Designing a minibinder against a bacterial AraC-type domain

A tyrosine stands out at this site, its broad aromatic ring on a strand beside a loop bearing histidine and proline. The target is a bacterial protein containing an AraC-type arabinose-binding/dimerisation domain, and the binder is a helical minibinder of 64 residues. All structures and outcomes here are model predictions, untested by experiment.

Target sequence: MIKAYKLYTDATGNSKVVKGYVPDRQHLPAHQLEFKETPSPAAYDWHPAPCLQYVLTLSGQLEFTTSAAQVFLLKPGDVLLAADLTGAGHKWRLLDDTPWRRAYIRLHSLEDAGFIEDQEQDPL

Starting binder: GEPTPEELVEELIRAEEAGDYAREDELMMELNRMGVSYDELKFLLRKAGVDPEEFLKRVRAAIV

Here is the predicted structure of the unmutated complex.
Amino acid sequence: MIKAYKLYTDATGNSKVVKGYVPDRQHLPAHQLEFKETPSPAAYDWHPAPCLQYVLTLSGQLEFTTSAAQVFLLKPGDVLLAADLTGAGHKWRLLDDTPWRRAYIRLHSLEDAGFIEDQEQDPL
Amino acid sequence: GEPTPEELVEELIRAEEAGDYAREDELMMELNRMGVSYDELKFLLRKAGVDPEEFLKRVRAAIV
Repeated sequence: MIKAYKLYTDATGNSKVVKGYVPDRQHLPAHQLEFKETPSPAAYDWHPAPCLQYVLTLSGQLEFTTSAAQVFLLKPGDVLLAADLTGAGHKWRLLDDTPWRRAYIRLHSLEDAGFIEDQEQDPL
Repeated sequence: GEPTPEELVEELIRAEEAGDYAREDELMMELNRMGVSYDELKFLLRKAGVDPEEFLKRVRAAIV
């Protein structure tokens, strides 16, 4: 199992995060790959995900805050499914001196993501 | 003086058209640092004659 987070917009318009995973050896359809680097220091204020995508963090440690006041960390090797496409969204800040290096993988639809939510959600 | 958010958005549009992704990233981060909200950014993009939803899908790389 490959640990993952999913950001989504709830019925009240708030961005929330859940823990889950992507199954091993699953073929997932996607249509765009982009590699990106953002030097430290960096932060970005409230925004929804601009499109449906996976974010694979290769370096850097980030703090994410959702509009529902949840806080979580993205660290090297973490997988994020960004699906909070509406509402106030989330904000983030780069916590260390290492640039945030990541891959973005744009998906056609949420059904293509292969994300499986954990049965039990621990506090973040 | 300092550039206005409208001037930075106009430059952002030119950077995206030119494929100058480094400049595009700088401008997105600068607009955010200035306190331009995502909704204000969409408004300024629309005012400048671009579809903000399609534009921001192309420049999303500066943000998640």

That tyrosine is the target's Y44, which initially meets the binder's M28, M29, N32 and I63. Every edit is made in the binder, and each candidate is compared with the working design, the best so far.

1. Problem: Is V64F a predicted upgrade? Solution: No, more of a sidegrade. The binder's terminal valine rests against the target's V55, H90, W100 and Y104, with backbone hydrogen bonds to H47 and H90. Phenylalanine instead meets A49, P50 and H90, and its backbone bonds to Y104. The exchange appears roughly even, and V64 stays.

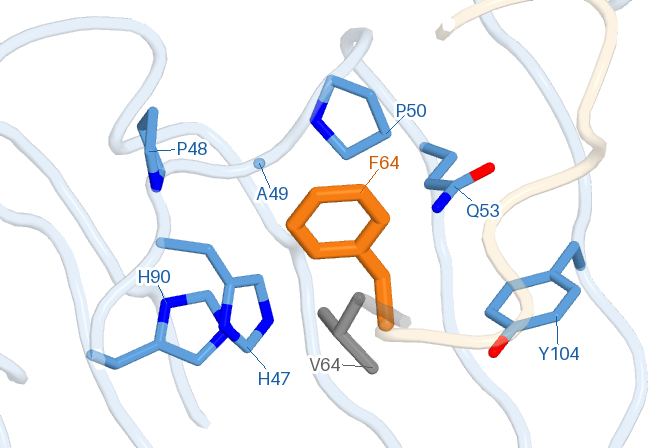
V64F near the target's P50, H90 and Y104, with the old side chain gray, the new one orange and target residues blue. Each close-up shows one of several predicted models, with close polar atoms joined by dashes; the text counts only contacts that most of the models share.

2. Problem: Is predicted binding gained or reduced with D25A? Solution: Reduced, and sharply. D25, on the binder's helix 2, forms a salt bridge with the target's K36. Alanine has no charge to offer, and the candidate cannot be placed reliably on the target. The charge pair probably helps anchor the complex, and D25 stays.

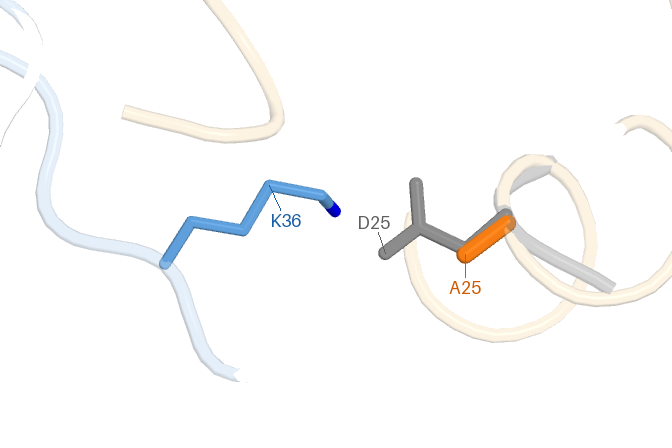
D25A, laid onto the earlier design's pose, beside the target's K36.

3. Problem: Is the Y38W candidate expected to be a stronger binder than the working design, or a weaker one? Solution: A stronger binder. Y38, on helix 3, lies against the target's H47 and P48. Tryptophan keeps both and also reaches Y44, so its wider ring system plausibly covers this surface more fully. Y38W enters the working design.

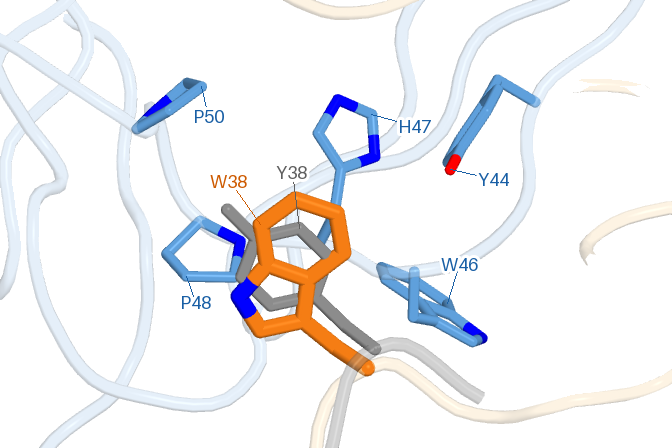
Y38W with the target's Y44, H47 and P48.

4. Problem: L56A would impair predicted recognition of the target. True? Solution: True, and severely. L56, on helix 4, only grazes the target's P50, yet with alanine no dependable binding arrangement emerges. So small a contact does not explain the loss; leucine may instead support the binder's own fold. L56 stays.

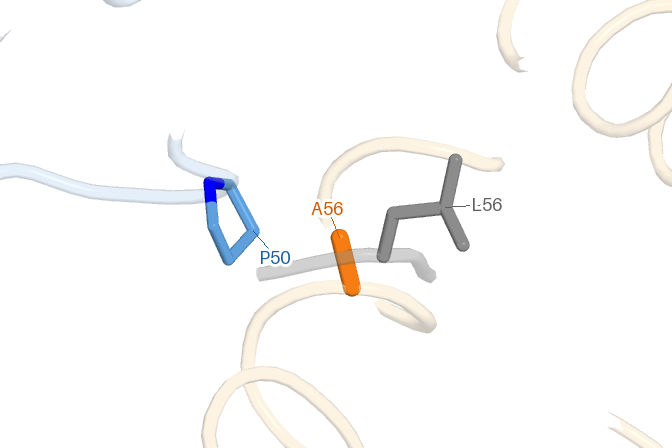
L56A beside the target's P50.

5. Problem: Is W38M/I63E an upgrade in the model? Solution: No, a large downgrade. W38 covers the target's Y44, H47 and P48, while I63, on helix 4, touches Y44, H47 and P50. The candidate has no trustworthy placement. Removing a ring and putting a charge in a largely nonpolar contact could each be costly, but their effects cannot be separated here. Neither edit is kept.

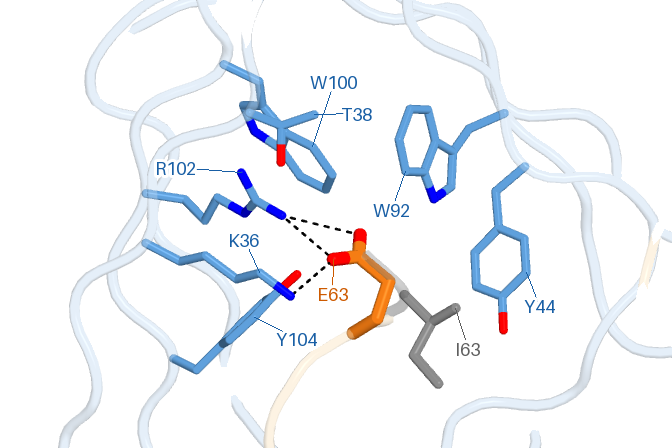
I63E among the target's K36, Y44, W92 and Y104.

6. Problem: Is computed binding gained or reduced with L56Q? Solution: Reduced. Glutamine turns leucine's light touch on the target's P50 into a hydrogen bond to its backbone, and the binder's V64 gains contacts with Q53, W92 and Y104. However, the binder's W38 loses Y44, I63 loses P50, and N32 loses its bond to A43. Together with L56A, this suggests that a bulky nonpolar residue here keeps the other contacts aligned. L56 stays.

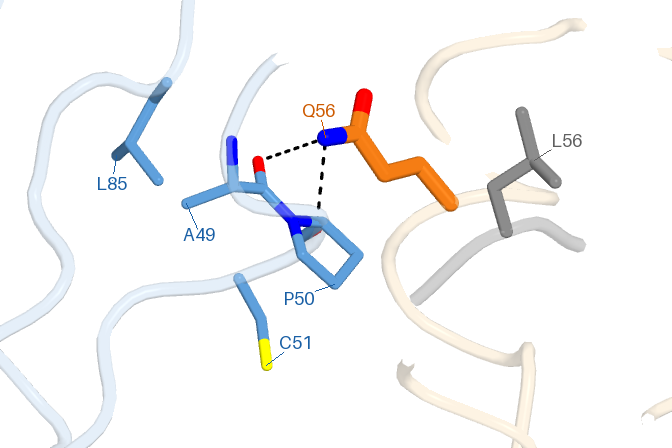
L56Q near the target's A49, P50 and C51.

7. Problem: Which better describes M29F/I63F: a stronger predicted binder than the working design, or a weaker one? Solution: A stronger binder. On helix 2, M29 touches only the target's Y44, whereas F29 also reaches T38 and W92. F63 keeps Y44 but gives up isoleucine's contacts with H47 and P50 and its backbone bond to Y104. Both new rings meet the tyrosine, which may explain the gain, though neither edit can be credited alone. Both enter the working design.

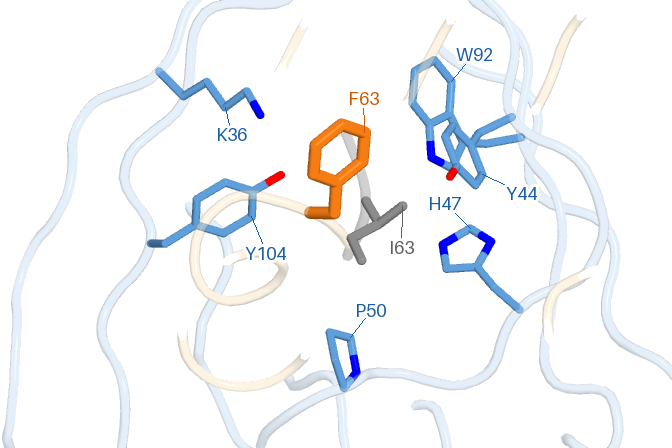
I63F with the target's Y44, H47, P50 and Y104.

8. Problem: A62N is expected to impair recognition of the target. True? Solution: True, modelled recognition suffers. A62, on helix 4, sits just within reach of the target's K36, R102 and Y104. Asparagine lies against Y44 instead, which suggests that a larger side chain displaces this end of the binder. A62 stays.

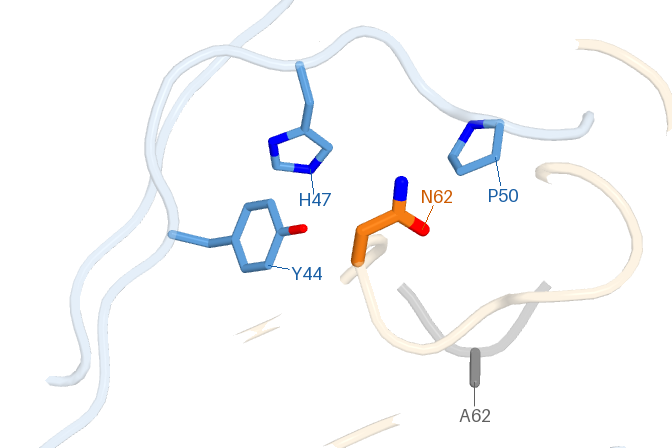
A62N, with the old binder laid onto the new pose, near the target's Y44, H47 and P50.

9. Problem: Is N32R/A61E a predicted upgrade? Solution: No, a steep downgrade. N32, on helix 2, touches the target's Y44 and hydrogen-bonds to the backbone of A43 and D45. A61, on helix 4, brushes E34 and Y104. After the edits, the model finds no convincing complex. Arginine may be too long for asparagine's bonds, and glutamate may repel the target's E34, but either could be responsible. Neither edit is kept.

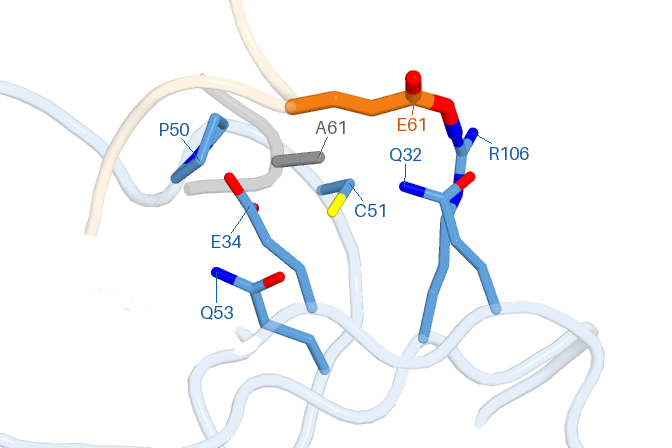
A61E near the target's E34, Q53 and R106.

10. Problem: Is modelled binding gained or reduced with W38I? Solution: Greatly reduced. Tryptophan spans the target's Y44, H47 and P48, while isoleucine reaches only P48. Elsewhere, the binder's N32 loses its bond to A43, and new contacts from N32 to D45 and V64 to Q53 do not compensate. Being hydrophobic seems insufficient here without a broad, flat ring. W38 stays.

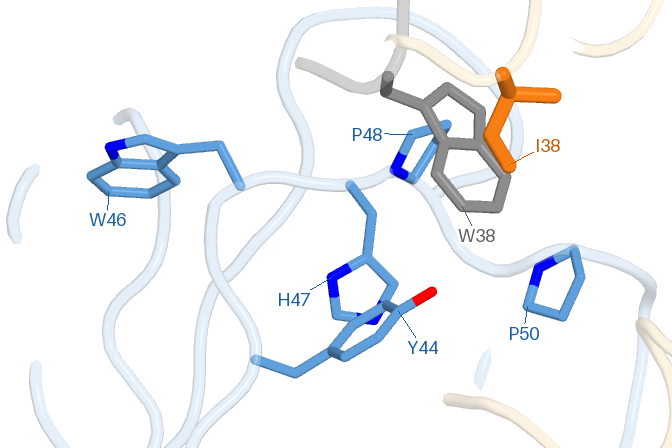
W38I with the target's Y44, H47 and P48.

11. Problem: Is the R60G candidate predicted to bind more strongly than the working design, or more weakly? Solution: More strongly. R60, on helix 4, has by now lost its initial salt bridge to the target's E34 and simply leans on P50, which glycine hardly reaches. The binder's K57 trades an unfavorable closeness to the target's positive R106 for a backbone hydrogen bond with it. The backbone of F63 gains bonds to H47 and W92, although V64 loses the target's V55 and F64. Removing bulk and charge may let the binder's tail settle better. R60G enters the working design.

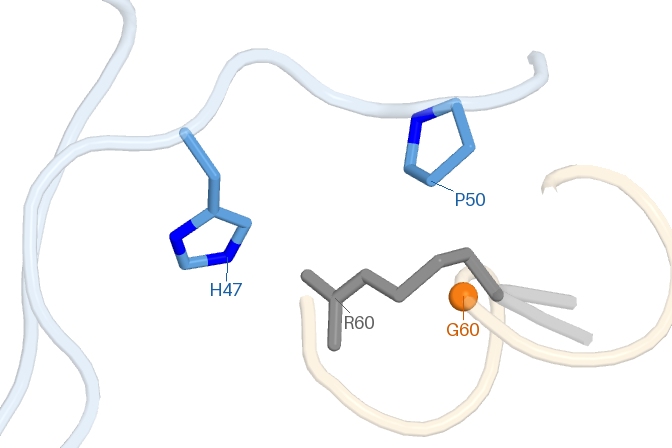
R60G beside the target's H47 and P50.

12. Problem: A62K would impair computed recognition of the target. True? Solution: True, it would be impaired. A62 now rests against the target's K36, with backbone hydrogen bonds to R102 and Y104. Lysine keeps these and adds contact with Y104, so lost contacts are not the explanation. As with asparagine, size may be the trouble, perhaps compounded by a positive charge near K36 and R102. A62 stays.

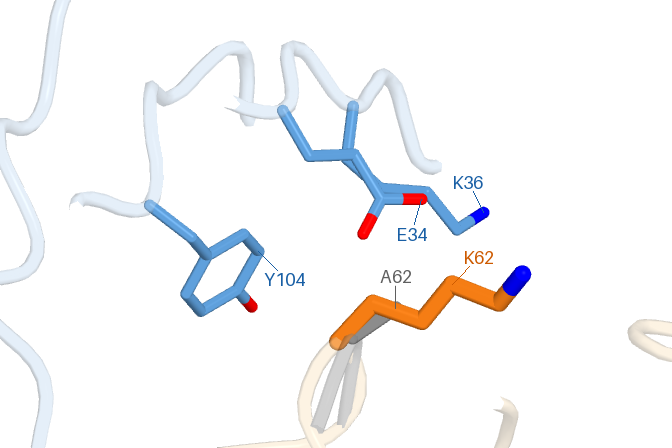
A62K with the target's E34, K36 and Y104.

13. Problem: Is F29W/A62Q expected to be an upgrade? Solution: No, a downgrade. W29 meets the same target residues as phenylalanine: T38, Y44 and W92. Q62 likewise preserves alanine's contacts. The binder's V64 shifts its backbone bond from Y104 to H47 and regains the target's V55 and F64. These changes offer no clear cause; crowding is possible at either edited position. Neither edit is kept.

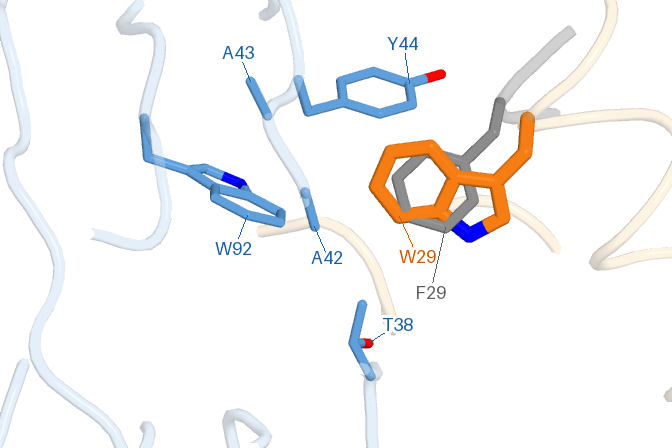
F29W among the target's T38, Y44 and W92.

14. Problem: Is predicted binding gained or reduced with F29K? Solution: Reduced by a wide margin. Phenylalanine fits against the target's T38, Y44 and W92, whereas lysine only skims T38 and Y44 and misses W92. A thin, charged side chain seems a poor substitute for a nonpolar ring beside these aromatics. F29 stays.

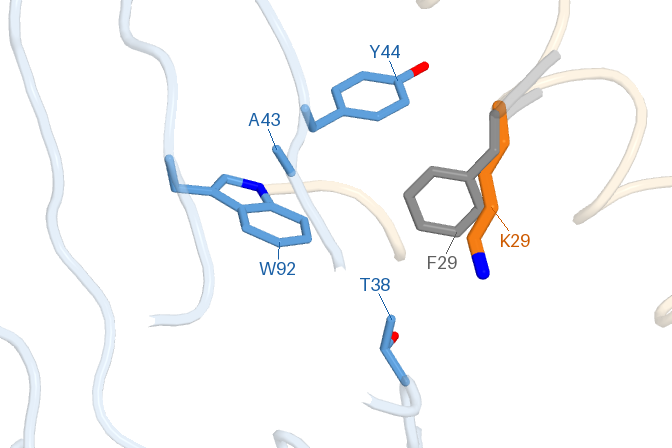
F29K among the target's T38, Y44 and W92.

15. Problem: Which better describes F29Y/N32Y in the model: a stronger binder than the working design, or a weaker one? Solution: A much weaker one. Y29 leaves the target's T38, Y44 and W92 for P41 and A42. Y32 touches A43, Y44 and D45 but lacks asparagine's hydrogen bond to the D45 backbone. The binder's W38 also loses its contact with P50, while M28, F63 and V64 pick up contacts. The displaced ring and missing bond are both plausible causes, and the pair cannot tell them apart. Neither edit is kept.

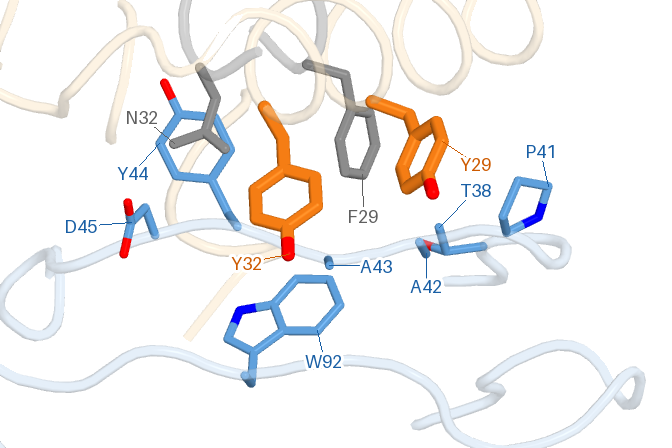
F29Y/N32Y with the target's T38, P41, A42, Y44, D45 and W92.

16. Problem: W38R would impair predicted recognition of the target. True? Solution: True, and heavily. W38 now spans the target's Y44, H47, P48 and P50, of which arginine retains only P50. The binder's F63 loses its backbone bond to W92, and V64 swaps its bond to Y104 for one to H47. Like isoleucine, arginine apparently cannot replace an aromatic face. W38 stays.

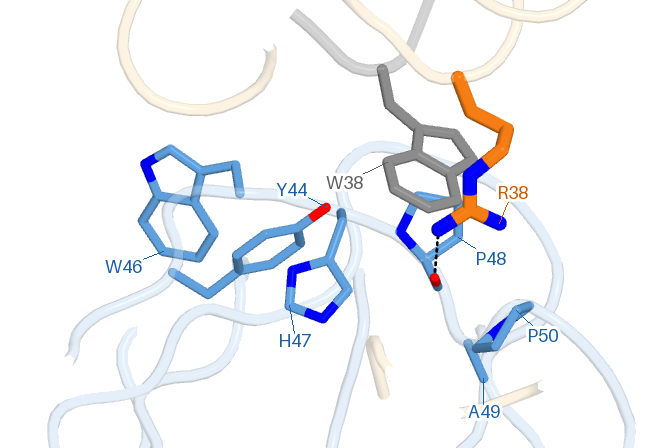
W38R with the target's Y44, H47, P48 and P50.

The best design overall is candidate 11, carrying M29F/Y38W/R60G/I63F. It is predicted to bind far better than the starting design, with a confidently modelled interface.

Final binder: GEPTPEELVEELIRAEEAGDYAREDELMFELNRMGVSWDELKFLLRKAGVDPEEFLKRVGAAFV

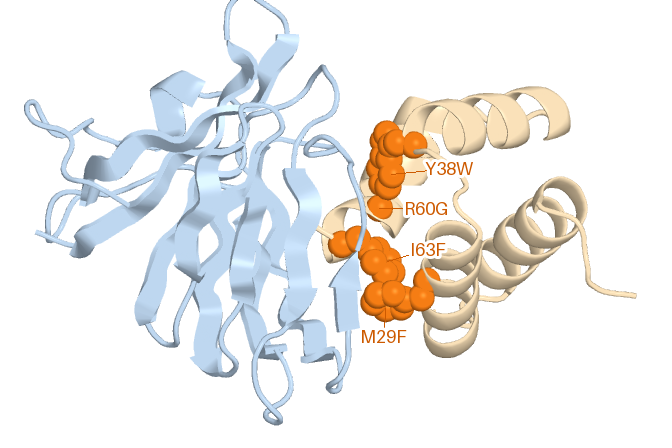
The whole final complex, with the target pale blue, the binder pale orange and side chains that differ from the start as orange spheres.

The predictions favor a binder that surrounds the target's Y44 with aromatic rings. Tryptophan at binder position 38 extends that cover across H47, P48 and P50, and phenylalanine at 29 reaches T38 and W92. Phenylalanine at 63 also meets Y44, though its benefit is seen only together with F29. Around this core, the favored design keeps D25 paired with the target's K36, N32 bonded to the D45 backbone, and a bulky nonpolar leucine at 56.

Toward the binder's end, the predictions favor glycine at 60 and alanine at 62, in a stretch whose backbone bonds to the target's H47, Q53, W92, R102 and Y104. Position 64 accepts valine or phenylalanine. They argue against removing the charge at 25, putting isoleucine or arginine at 38 or lysine at 29, shrinking 56 or making it polar, and enlarging 62.